Student: The target is a bacterial BON domain-containing protein: MQDRGERPEPGSASPGPLFEIRVRGHLGEKWSDWLGDLQVELLDSGEMVLTGRLADQAALMGLLNRLSRLNLTLLSVRQVSP

The starting design is an antibody Fv: VH: QVQLQQSGADLVRPGASVKLSCTASGFSITYQNIHWVKQRPEQGLEWIGRIFPGDGSTKYAPKFQDKATLTADTSSNTAYLQLSSLTSEDTAVYYCGRVLYQASWGQGTTLTVSS VL: DIVMTQSQKLMSTSVGDRVSITCKASQILTGLVAWYQQKPGQSPKPLIYLVTRRHTGVPDRFTGSGSGTDFTLTINNVQSDDLADYFCLQSLQTPFTFGAGTKLELK

How does it sit?

Tutor: All structures and binding changes here are computed, with no measurement to confirm them. Numbering is sequential along each chain, and binder residues are marked heavy or light.

The Fv lies against the target's strands. Heavy Tyr101 rests on target Leu43 and Val49, and its backbone, like that of heavy Gln102, hydrogen-bonds to target Glu41. Light Leu32 meets target Leu18, and light Arg53 forms a salt bridge with target Glu20.

Student: Does light Gly31→Tyr in CDR-L1 make it stickier?

Tutor: No, it is predicted to be less sticky. Glycine grazes target Leu18, whereas tyrosine lies against target Val80 and hydrogen-bonds to Arg78. However, the pose shifts and light Arg53 loses its salt bridge, suggesting that the ring is costly to accommodate.

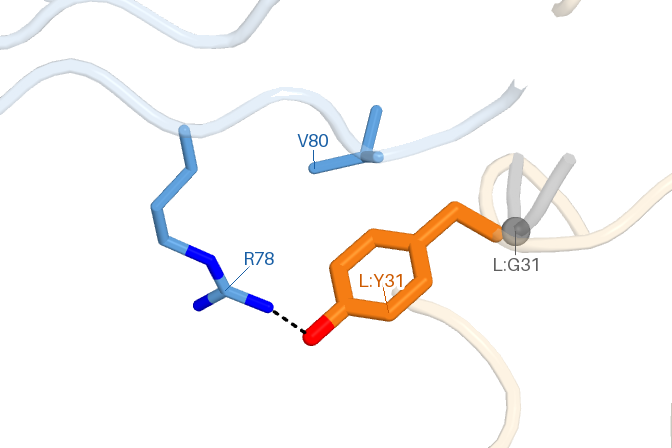
Light Gly31→Tyr is shown by target Arg78 and Val80, with the old residue gray, the new orange and the target blue. The close-ups each come from a single predicted structure, whose polar contacts are dashed; some don't hold up in repeat predictions, and the text doesn't count them.

Student: With light Thr30→Ser and Ser91→Lys, does the binder hold on differently?

Tutor: Yes, its predicted hold is far weaker, with no reliable pose. In the parent sequence, light Thr30 only brushes the target, while the light Ser91 backbone bonds to target Gln39. A long, charged lysine may not fit there, though either substitution could be responsible.

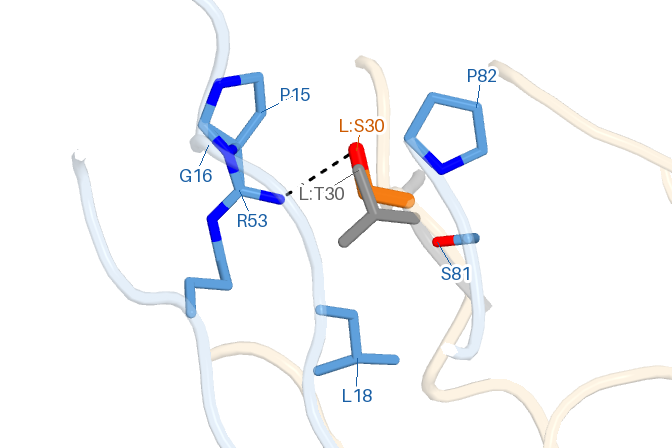
Light Thr30→Ser is shown near target Gly16, Leu18 and Arg53.

Student: Will heavy Phe52→Gly and Asp55→Tyr in CDR-H2 let it engage more strongly?

Tutor: No, about as strongly in the prediction. Packing against target Val40 and hydrogen bonds to Ser32 disappear. New contacts, including a bond from heavy Gln32 to the target Leu42 backbone, may compensate.

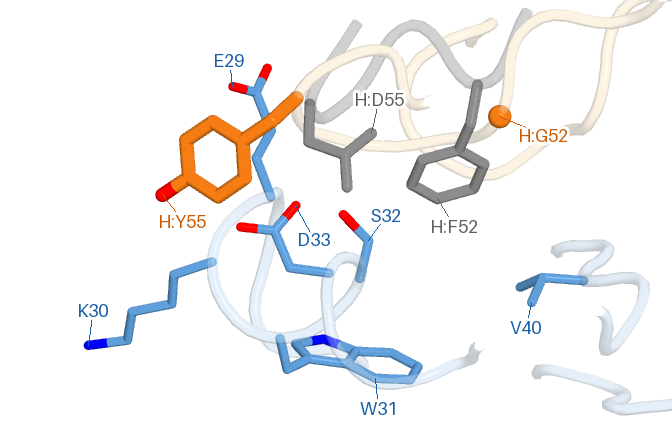
Heavy Phe52→Gly and Asp55→Tyr appear with target Glu29, Ser32 and Val40.

Student: Is binding gained or reduced with heavy Gln32→Tyr and Leu100→His?

Tutor: Predicted binding is greatly reduced, and the placement is uncertain. The original residues sit against target Glu41 and Thr51, respectively. Rings may crowd these strands, but the two effects cannot be separated.

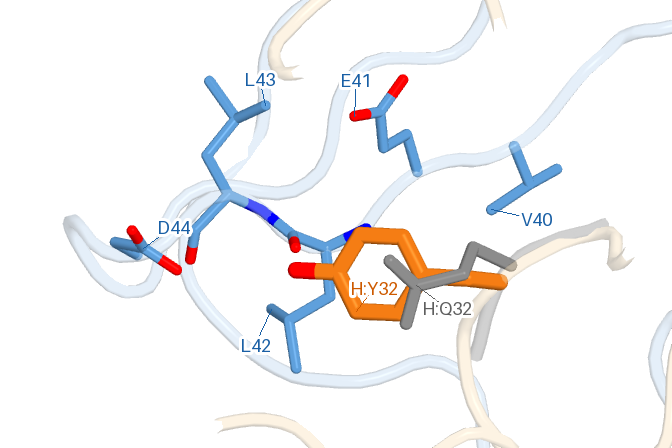
Heavy Gln32→Tyr is overlaid on the earlier pose beside target Glu41 and Leu42.

Student: I need a design at least as good as the parent sequence. Does heavy Gly54→Glu with Tyr101→Val clear that bar?

Tutor: No, it is predicted to fall far short, without a dependable pose. Heavy Gly54 has no stable contact to lose, but valine cannot reproduce heavy Tyr101's broad packing or its hydrogen bond to target Glu20. That is the likelier cause, although the added charge may contribute.

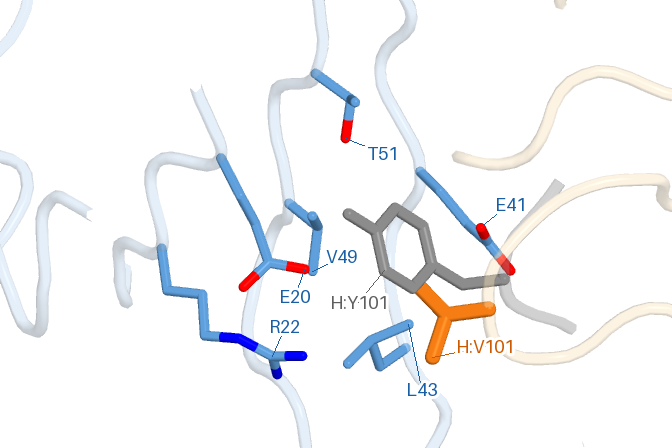
Heavy Tyr101→Val is shown among target Glu20, Glu41, Leu43 and Val49.

Student: Is binding lost with heavy His35→Tyr and Gly54→Asn?

Tutor: No, predicted binding is preserved. Neither original residue has a lasting contact. The tyrosine adds a hydrogen bond to target Gln39 and the asparagine skims the loop around target Glu29, with no evident net benefit.

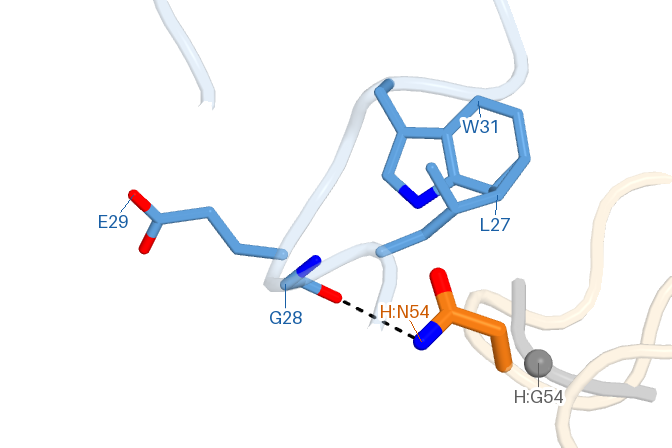
Heavy Gly54→Asn appears beside target Leu27, Glu29 and Trp31.

Student: Does light Leu29→Ile make the binder stickier?

Tutor: No, it is modelled as about equally sticky. Neither isomer touches the target consistently. The starting design remains the parent sequence.

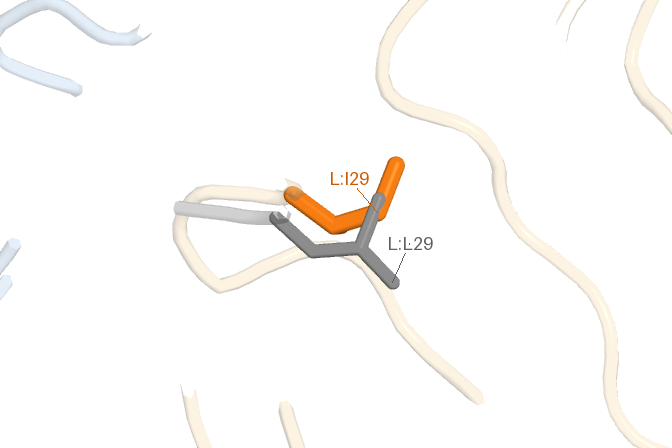
Light Leu29→Ile is shown with no target residue close enough to draw.

Student: If we swap in heavy Ser57→Val and light Leu92→Asp, does the hold change?

Tutor: Yes, it is predicted to hold on better. In CDR-L3, leucine merely leans on target Arg53, whereas aspartate answers its positive charge with a salt bridge. In CDR-H2, serine's faint touch on target Ser32 gives way to valine packing against target Asp33. Either could supply the gain, and both carry forward.

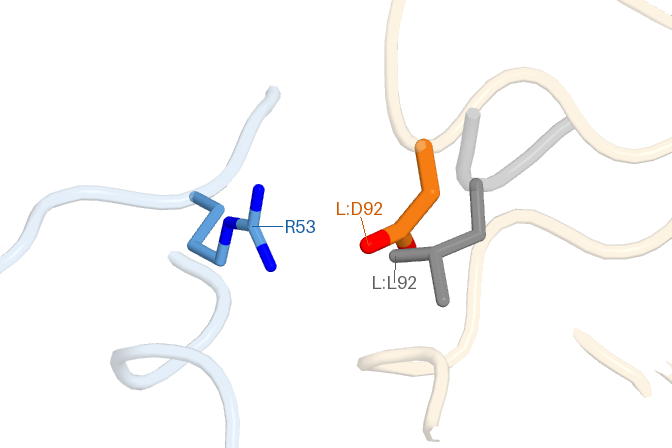
Light Leu92→Asp is shown with target Arg53.

Student: Will heavy Tyr31→Ile and Phe52→Met strengthen engagement?

Tutor: No, expected strength is about the same. Isoleucine trades packing on target His26 and Leu42 for packing on Leu27 and a backbone bond to Leu42, while methionine still covers target Val40. These hydrophobic replacements seem adequate, but are not kept.

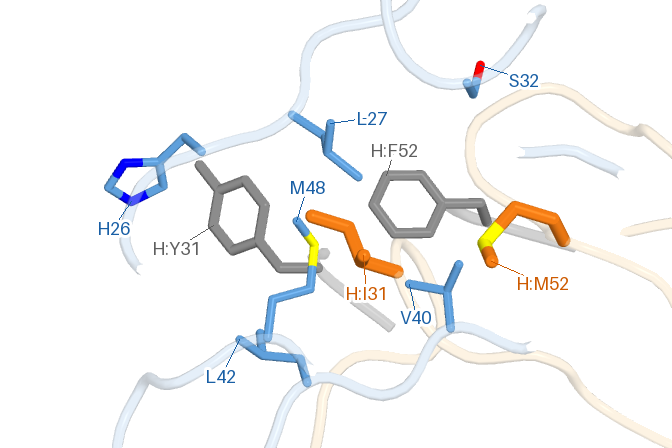
Heavy Tyr31→Ile and Phe52→Met appear with target His26, Leu27, Val40 and Leu42.

Student: Does light Leu32→Tyr raise or reduce binding?

Tutor: It sharply reduces predicted binding, leaving no convincing pose. Leucine makes a hydrophobic contact with target Leu18, in a space probably too tight for tyrosine.

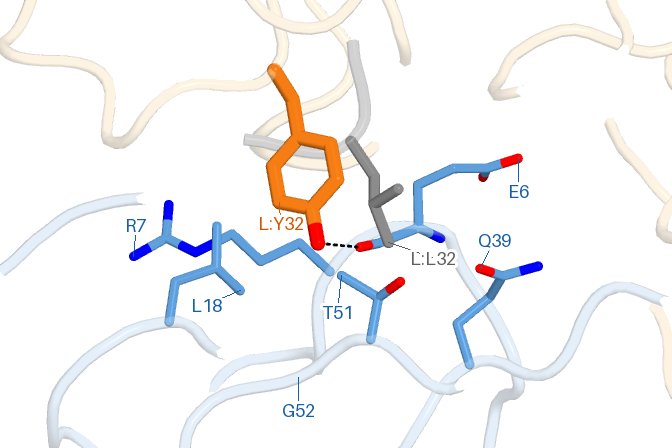
Light Leu32→Tyr is shown near target Leu18, Gln39 and Thr51.

Student: Is light Leu29→Ile, on the current parent sequence, at least as good?

Tutor: Yes, it matches it in the prediction. Either side chain only grazes target Pro15, and leucine stays.

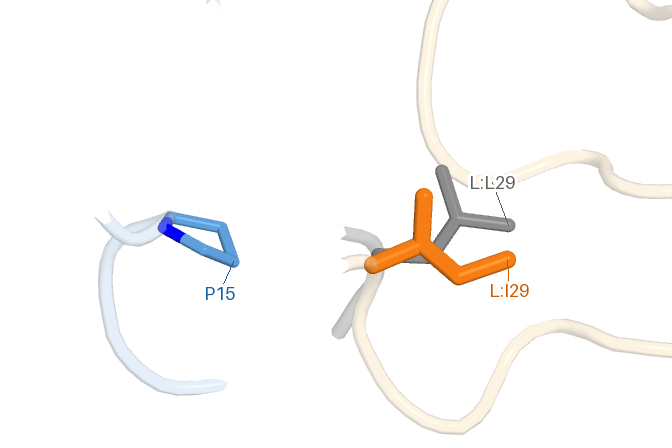
Light Leu29→Ile appears beside target Pro15.

Student: Is binding lost with heavy Gly54→Val?

Tutor: No, the prediction is a gain. Glycine has no regular partner, while valine reaches target Glu29, presumably giving its aliphatic stem a surface to rest on. Heavy Tyr31 also gains bonds to the backbone of target Leu27 and Gly28, and heavy Phe52 meets target Trp31. The loop seems better seated, and valine joins the parent sequence.

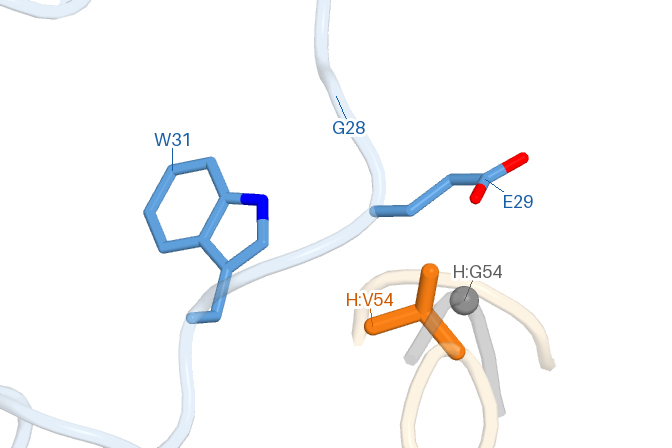
Heavy Gly54→Val is shown with target Gly28, Glu29 and Trp31.

Student: Do heavy Gln102→His and light Asp92→Glu make it stickier?

Tutor: No, it is computed to be less sticky. Histidine keeps most of glutamine's contacts but drops the side-chain hydrogen bond to target Glu41. The longer glutamate retains the salt bridge to target Arg53 without the packing. Heavy Tyr31 also loses its loop bonds, so several small losses may add up.

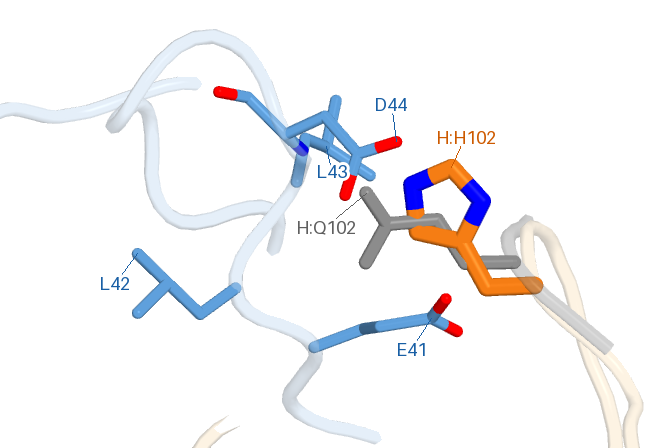
Heavy Gln102→His appears along target Glu41 to Asp44.

Student: Does the hold differ with heavy Tyr101→Asn and light Arg53→Thr?

Tutor: Yes, it is predicted to loosen greatly. Asparagine bonds to target Glu41 but gives up the ring's contacts with target Glu20, Leu43, Val49 and Thr51. Threonine removes the salt bridge, so target Glu20 loses both partners, which probably compounds the lost packing.

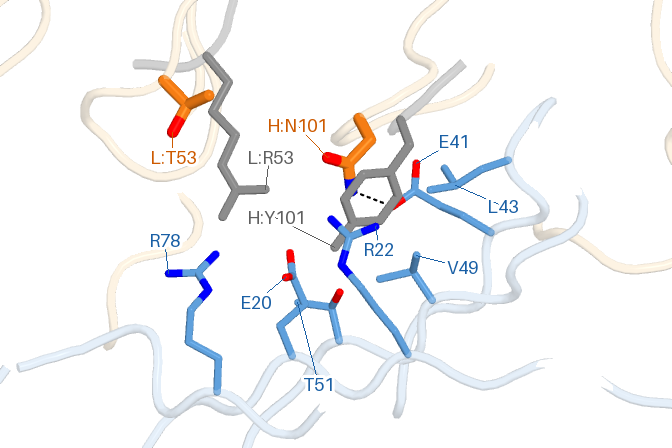
Heavy Tyr101→Asn and light Arg53→Thr are shown with target Glu20, Glu41, Leu43 and Val49.

Student: Will heavy Tyr31→Pro in CDR-H1 let it engage more strongly?

Tutor: No, far less strongly by prediction. Tyrosine spans target Leu27, Gly28, Trp31, Leu42 and Met48, and proline keeps only Leu42. Since isoleucine is tolerated in an earlier pair, proline's short reach or rigid backbone may matter more than the missing hydroxyl.

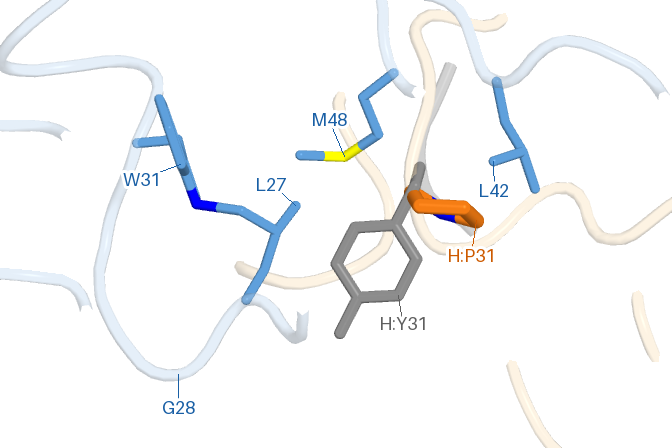
Heavy Tyr31→Pro appears among target Leu27, Trp31, Leu42 and Met48.

Student: Is binding gained or reduced with heavy Val99→Ile and light Gly31→Ser?

Tutor: Gained, according to the prediction, and both are kept. Isoleucine extends a glancing contact with target Gln39 to Glu41, and serine extends one with target Leu18 to Val80, Ser81 and Pro82. These touches explain little. New hydrogen bonds from the heavy Leu100 backbone to target Glu41 and from heavy Gln102 to target Asp44 suggest that CDR-H3 settles better.

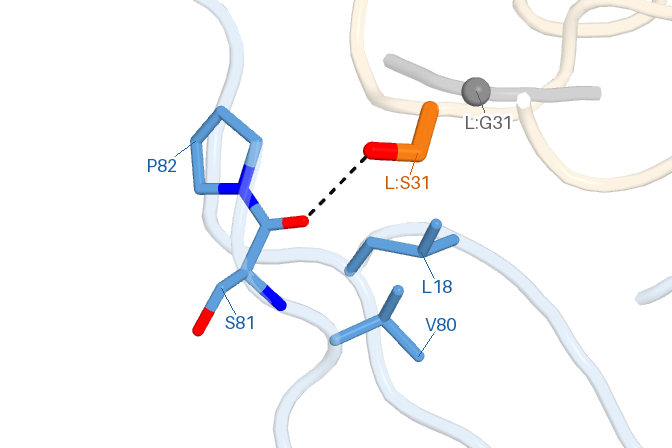
Light Gly31→Ser is shown near target Leu18, Val80, Ser81 and Pro82.

Student: Which design is best overall?

Tutor: The one combining heavy Gly54→Val, Ser57→Val and Val99→Ile with light Gly31→Ser and Leu92→Asp, predicted to bind far better than the start: VH: QVQLQQSGADLVRPGASVKLSCTASGFSITYQNIHWVKQRPEQGLEWIGRIFPVDGVTKYAPKFQDKATLTADTSSNTAYLQLSSLTSEDTAVYYCGRILYQASWGQGTTLTVSS VL: DIVMTQSQKLMSTSVGDRVSITCKASQILTSLVAWYQQKPGQSPKPLIYLVTRRHTGVPDRFTGSGSGTDFTLTINNVQSDDLADYFCLQSDQTPFTFGAGTKLELK

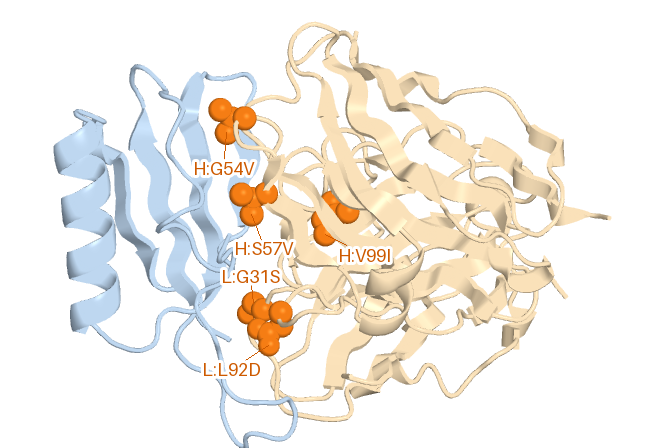
The final complex shows the target in pale blue, the binder in pale orange and the changed side chains as orange spheres.

Student: What does this target want from a binder?

Tutor: The predictions favor a CDR-H3 whose backbone bonds to target Glu41, with heavy Tyr101 covering the strands and heavy Gln102 supplying hydrogen bonds. They favor complementary charges, light Arg53 for target Glu20 and light Asp92 for target Arg53, though this evidence comes from paired substitutions.

Single substitutions support leucine at light 32, valine at heavy 54 and a substantial side chain such as tyrosine at heavy 31. Light 31 seems best kept small. The predictions disfavor tyrosine at light 31 or 32, proline at heavy 31 and, probably, smaller replacements for heavy Tyr101.